Student: Here is the target, a DUF4124 domain-containing protein from Rhodoferax sp. TS-BS-61-7: MQHYDAESMRIQREFGQKLPNPDSTEQKQSWAKSLQSAMALAAKNAEACVAQANKATQPQRMAAQQGCAEQSHRAAEELARRYRGRTLTTAEQAAYRDEETQLLDARQACMVRALQAGKP

And here is the starting 72-residue minibinder: SEERRLRRRIELNALLVAAMVEIVFSGSPEEARRIYQAAREEMAREFPAPSEAEALERALDALDEFYARAMS

Structure prediction before any mutation:
């Protein structure tokens, strides 16, 4: 990120300091083409750098997902055991669904914590 | 997200470049300069690097003087 900002600023500064001849449409067009090409290359390099960084974090995401899924599975088994073999009223069914939603929310919070803690 | 912030910066820089080009080609450099400065201020608020922003503003001022003399 900071490299792109510095590179884009350098390009704009250099082109602003080396202006074309104002009486030459050809020089102005060449100047504009070069400026836009340099900016496009800087953007392409920055996008490639972000894509590379995203690939590097994929194994960490998979490991965190597995750990959080195992924790969530144990909690879901305990919830299911509590209601096993029962005929539930409408209110009890709603309560069961609310607890399932809470488990999903807890799994998402686990993912956030694991990804934050996984940074050295 | 980091990708969204990068795309936003790229969009802002495209506006800055368009304004620089307009100043060089246009008979309305004041309007192009205003757009450029507004985009620059928004980018500086989001990504603070004041020394680079100040240097770029001086280059823009040089563009304005250059174009003003060419039109007089």
């Amino acid at each position: 990120m900071q490299h792109y900002d510095a590179e884009s600023m350098r390009i704009q500064r250099e082109f602003g300091q080396k202006l074309p001849n104002p009486d030459s449409t050809e020089q102005k067009q060449s100047w504009a083409k070069s400026l836009q090409s340099a900016m496009a290359l800087a953007a392409k390099n920055a996008e490639a750098c972000v894509a590379q960084a995203n690939k590097a974090t994929q194994p960490q995401r998979m490991a965190a997902q597995q750990g959080c899924a195992e924790q969530s599975h144990r909690a879901a088994e305990e919830l299911a055991r509590r209601y096993r073999g029962r005929t539930l009223t409408t209110a009890e069914q709603a309560a069961y669904r609310d607890e399932e939603t809470q488990l999903l929310d807890a799994r998402q919070a686990c993912m956030v914590r694991a990804l934050q803690a996984g940074k050295p | 997200s980091e990708e969204r912030r990068l795309r936003r910066r790229i969009e802002l820089n495209a506006l800055l470049v368009a304004a620089m080009v307009e100043i060089v080609f246009s008979g309305s450099p004041e309007e192009a300069r205003r757009i450029y400065q507004a985009a620059r201020e928004e980018m500086a608020r989001e990504f603070p690097a004041p020394s680079e922003a100040e240097a770029l503003e001086r280059a823009l001022d040089a563009l304005d003087e250059f174009y003003a003399r060419a039109m007089s």

Where do they meet?

Tutor: Binder helix 1 lies along a mostly helical surface including the target's Tyr4, Trp31, Leu35, Met39 and Val50, while helix 3 reaches target Met9, Gln12 and Leu19. All structures and outcomes here are computed predictions, plausible but unmeasured.

Student: Binder Leu6 rests against target Met1, Tyr4, Ala46 and Val50. Would skipping L6E mean missing a better binder?

Tutor: No, predicted binding falls sharply. The mutant has no reliable placement, probably because a charge suits this nonpolar patch poorly.

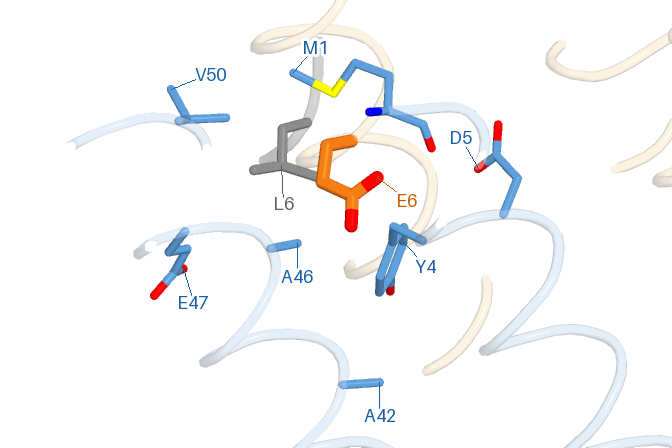
L6E overlaid on the earlier pose near target Tyr4, Ala46 and Val50, with the old side chain gray, the new orange and target residues blue. Dashes in these pictures mark polar contacts in a single prediction; only those that persist from model to model count as bonds in the text.

Student: Binder Glu2 contacts target Met1, and Leu16 grazes target Gln12. Should E2W with L16G be avoided?

Tutor: Yes, modelled binding drops steeply, leaving the pose uncertain. Glycine may weaken helix 1, but either substitution could be responsible.

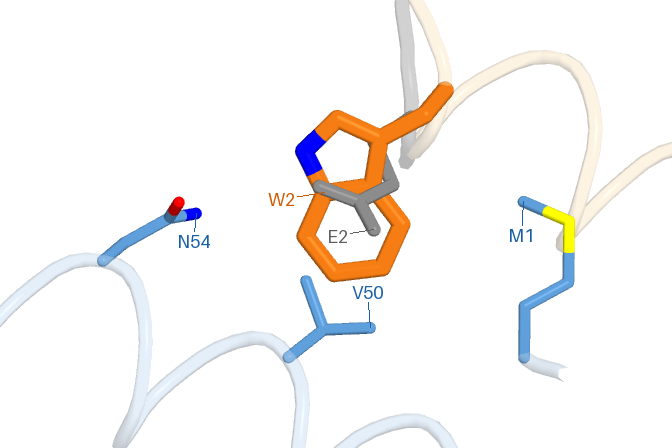
E2W near target Met1, Val50 and Asn54.

Student: Does L6S with L63R help? Leu6 has its nonpolar patch, and binder Leu63 touches target Leu19.

Tutor: No, expected binding is far worse, with no dependable pose. Both replace leucines with polar residues, plausibly costing hydrophobic contact.

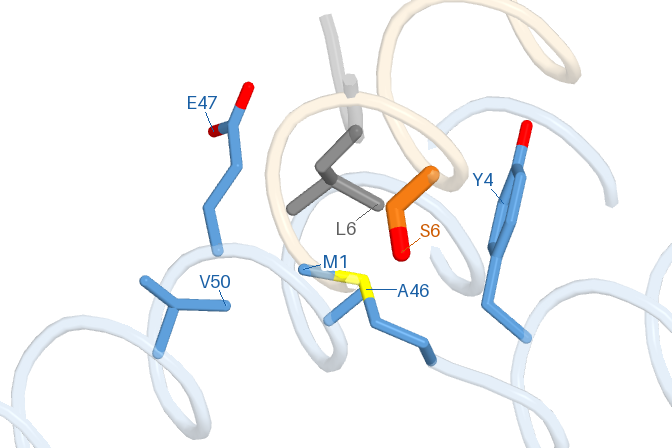
L6S overlaid near target Tyr4, Ala46 and Val50.

Student: Binder Val24 sits against target Lys28 and Trp31. Would V24E leave binding unaffected?

Tutor: No, predicted binding plunges and the placement becomes doubtful. Despite the nearby lysine, this spot seems to suit a compact nonpolar group.

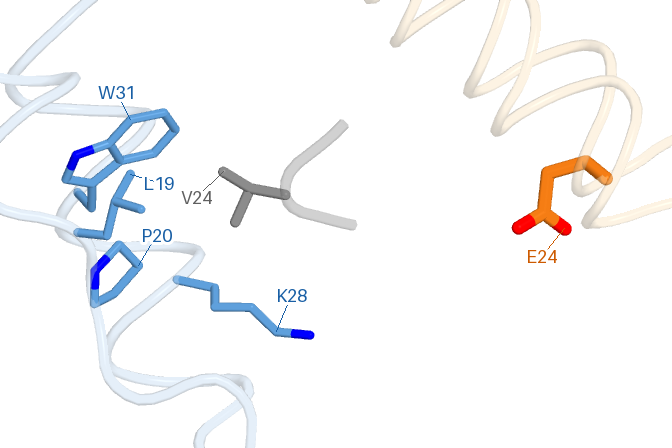
V24E overlaid near target Lys28 and Trp31.

Student: Binder Arg9 forms a salt bridge with target Asp5, and Val21 touches target Ala32. Would I miss anything by dropping R9P with V21Q?

Tutor: No, computed binding declines greatly, and no clear pose emerges. Proline probably disrupts the helix, though glutamine may also contribute.

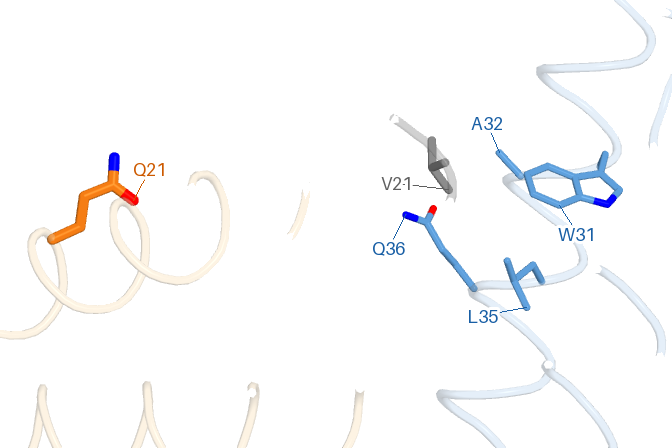
V21Q overlaid near target Ala32, Leu35 and Gln36.

Student: Should I avoid L6F with M20L? That changes Leu6, beside target Tyr4, and binder Met20, against target Trp31.

Tutor: Yes, predicted binding is much weaker and the pose unreliable. Both remain hydrophobic, so shape may matter at one position or both.

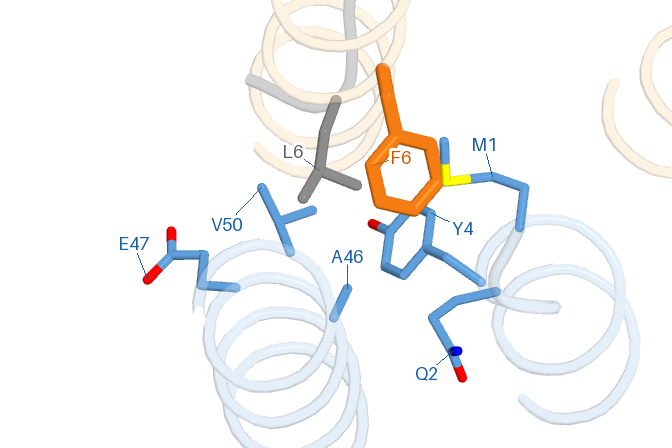
L6F near target Tyr4, Ala46 and Val50.

Student: Back at Val24, by target Lys28 and Trp31, does V24F improve binding?

Tutor: No, it is modelled to bind far worse, without a settled placement. The ring may be too large, so hydrophobicity alone seems insufficient.

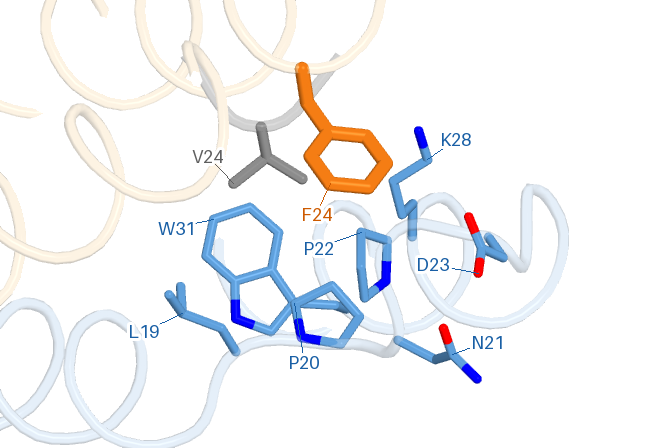
V24F overlaid near target Pro20, Lys28 and Trp31.

Student: Binder Ile10 lies against target Tyr4, Ala43 and Glu47. Is I10Y neutral?

Tutor: No, expected binding drops, though less drastically. The pose is uncertain; tyrosine perhaps crowds the target helix.

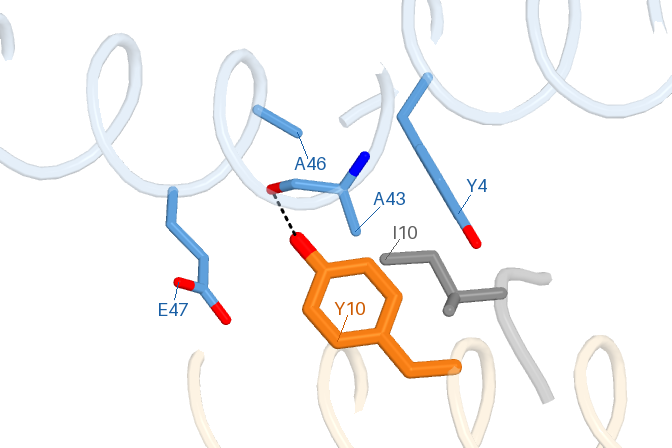
I10Y near target Tyr4, Ala43 and Glu47.

Student: Binder Ala14 has no lasting target contact. Would omitting A14G cost me a better binder?

Tutor: No, predicted binding is about the same. Glycine makes no steady contact either. Binder Met20 gains target Phe15 and Leu35, while helix 3 loses contacts with target Met9, Leu19 and Pro22, perhaps an even trade.

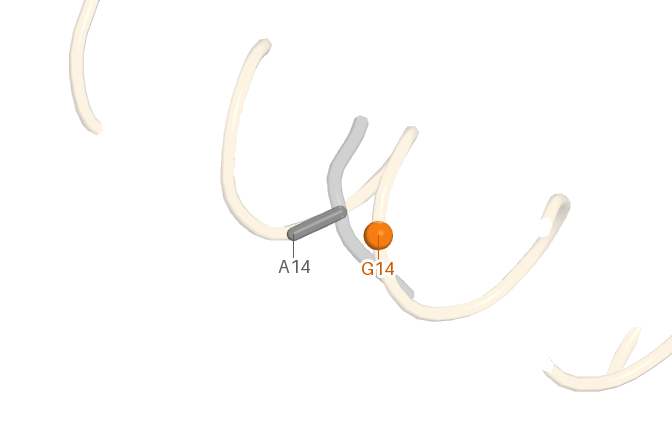
A14G with the old binder laid onto the new pose and no target residue close enough to draw.

Student: Should I avoid I10A with V24P, changing the residues beside target Tyr4 and Trp31, respectively?

Tutor: Yes, computed binding falls heavily, with no trustworthy pose. Alanine offers less surface and proline may distort the helix, but their effects can't be separated.

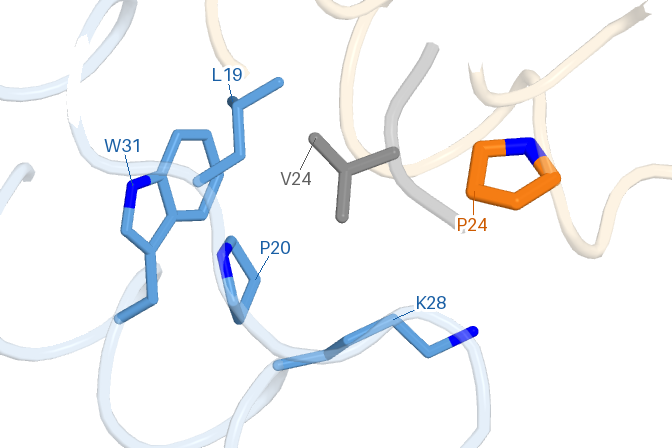
V24P overlaid near target Lys28 and Trp31.

Student: Binder Arg5 has no lasting target contact. Does R5E improve binding?

Tutor: Yes, predicted binding rises greatly, and this becomes the working design. Glu5 only brushes target Met1. Elsewhere, binder Phe66 gains target Gly16 and Trp31, and Arg69 gains target Gln17, while binder Met20, Glu52 and Leu63 lose contacts. The local contact can't explain the gain; easing repulsion in an arginine-rich stretch might steady helix 1.

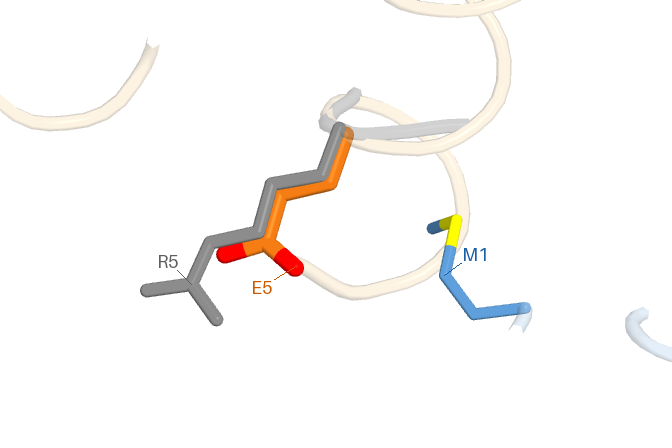
R5E beside target Met1.

Student: In that design, binder Arg58 grazes target Asp5. Would R58K leave binding unchanged?

Tutor: No, modelled binding is far worse. The pose shifts, and lysine holds no steady target contact. Losing so faint a contact doesn't explain the drop.

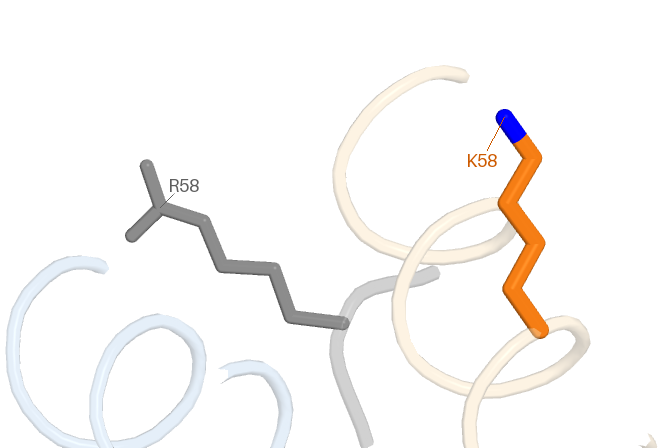
R58K with the old binder laid onto the new pose and no target residue close enough to draw.

Student: Binder Ala62 and Ala70 just reach target Gln12 and Leu19, respectively. Would dropping A62V with A70V mean missing a better binder?

Tutor: Yes, predicted binding improves, and both join R5E in the working design. Val70 rests against target Leu19, and Val62 brushes target Met9, Gln12 and Arg13. Binder Met20 gains target Gln12, and Glu65 forms a salt bridge with target Arg13. Extra nonpolar bulk may seat helix 3 better, though neither valine can be credited alone.

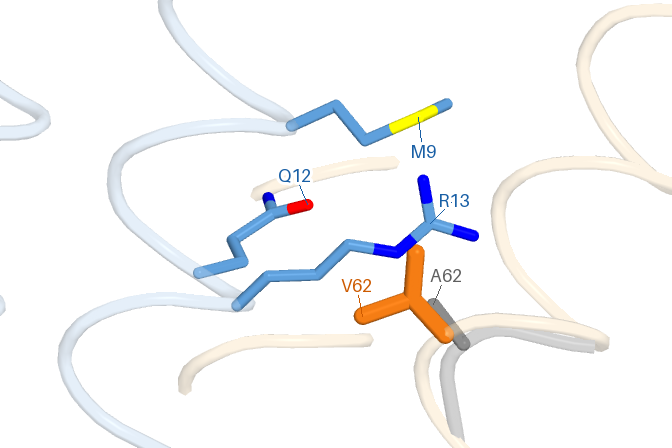
A62V near target Met9, Gln12 and Arg13.

Student: Arg9 now touches target Met1 and Tyr4 as well as bridging to Asp5. Should R9A be avoided?

Tutor: Not necessarily; it is predicted to be neutral. Alanine keeps only target Tyr4, suggesting the salt bridge is dispensable here.

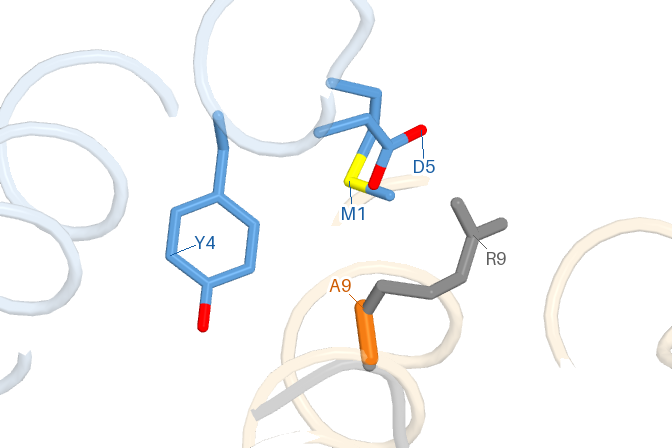
R9A near target Met1, Tyr4 and Asp5.

Student: Binder Glu3 touches target Val50 and hydrogen-bonds to Asn54. Does E3W strengthen binding?

Tutor: No, expected binding stays about level. Tryptophan lies against target Glu47, Val50 and Ala51, but the hydrogen bond goes, as does Ile10's contact with Glu47. These changes may cancel.

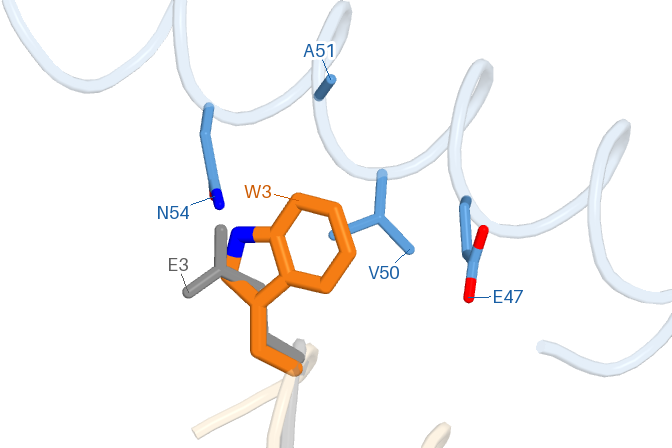
E3W near target Glu47, Val50, Ala51 and Asn54.

Student: Arg58 now forms a salt bridge with target Asp5 and touches Met9. Would R58E leave binding unaffected?

Tutor: Essentially yes, in the prediction. Glutamate just brushes target Met9, and binder Arg9 loses its packing against Asp5. Positive charge seems unnecessary here, which leaves the lysine result, from the earlier design, unexplained.

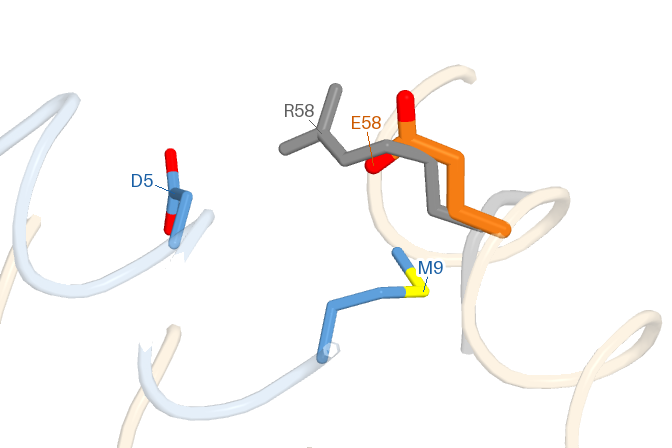
R58E near target Asp5 and Met9.

Student: Arg9 bridges to target Asp5, while binder Arg69 hydrogen-bonds to target Gly16's backbone and touches Gln17 and Leu19. Would I miss a gain by skipping R9M with R69A?

Tutor: No, computed binding is similar. Methionine keeps target Met1 and Tyr4, and alanine grazes target Gly16 and Leu19. Neither arginine's polar bond appears essential.

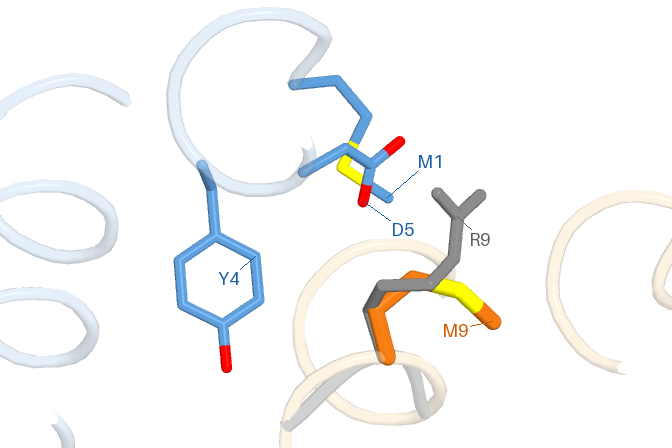
R9M near target Met1, Tyr4 and Asp5.

Student: Should I avoid I10S with R69E, changing the residues against target Tyr4 and Gly16, respectively?

Tutor: Not necessarily; predicted binding holds. Serine only skims target Tyr4, and glutamate keeps target Leu19. Position 10 may tolerate shrinking better than enlargement, though the partner substitution and newer background blur that comparison.

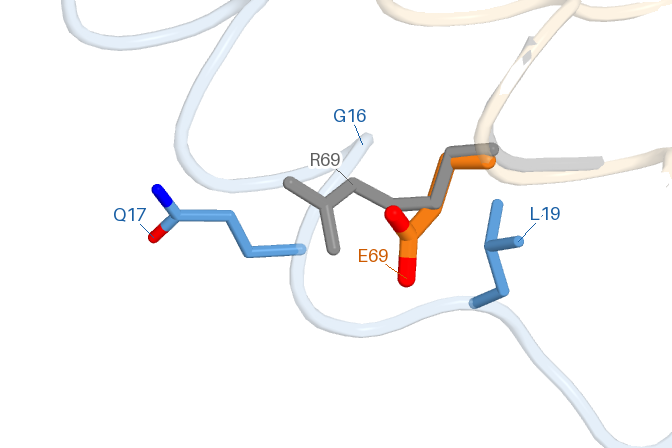
R69E near target Gly16, Gln17 and Leu19.

Student: Binder Phe25 lies against target Lys28 and Gln29. Does F25I improve binding?

Tutor: No, modelled binding hardly changes. Isoleucine only grazes target Lys28, but binder Val24 gains target Pro20 and a backbone hydrogen bond to Lys28, possibly compensating.

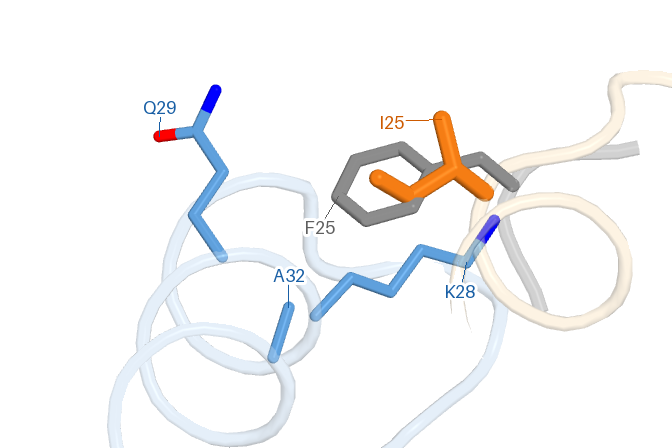
F25I near target Lys28, Gln29 and Ala32.

Student: Which design is best overall?

Tutor: The one carrying R5E, A62V and A70V, with a confidently modelled interface and far better predicted binding than the start: SEERELRRRIELNALLVAAMVEIVFSGSPEEARRIYQAAREEMAREFPAPSEAEALERALDVLDEFYARVMS

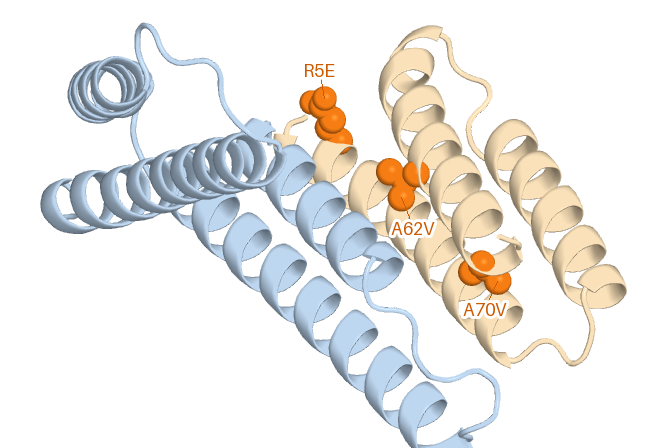
The final complex, target pale blue and binder pale orange, with side chains that differ from the start as orange spheres.

Student: So what does this target want from a binder?

Tutor: The predictions favor an intact helix 1 with moderately sized nonpolar side chains, notably Leu6 against target Tyr4, Ala46 and Val50, and Val24 against target Lys28 and Trp31. Between them, binder Val17, Met20 and Val21 cover target Ala32, Leu35 and Met39, and Asn13 hydrogen-bonds to target Tyr4, Ser8 and Gln12, though none of these is tested alone.

They also favor glutamate at binder position 5 and the valine pair at 62 and 70, with Phe66 and Val70 against target Leu19 and Glu65 paired with target Arg13. Binder positions 3, 9, 25 and 69 appear more forgiving, without offering gains.

They disfavor glutamate at binder position 6 or 24, aromatic bulk at 10 or 24, lysine at 58 and, less certainly, proline within helix 1.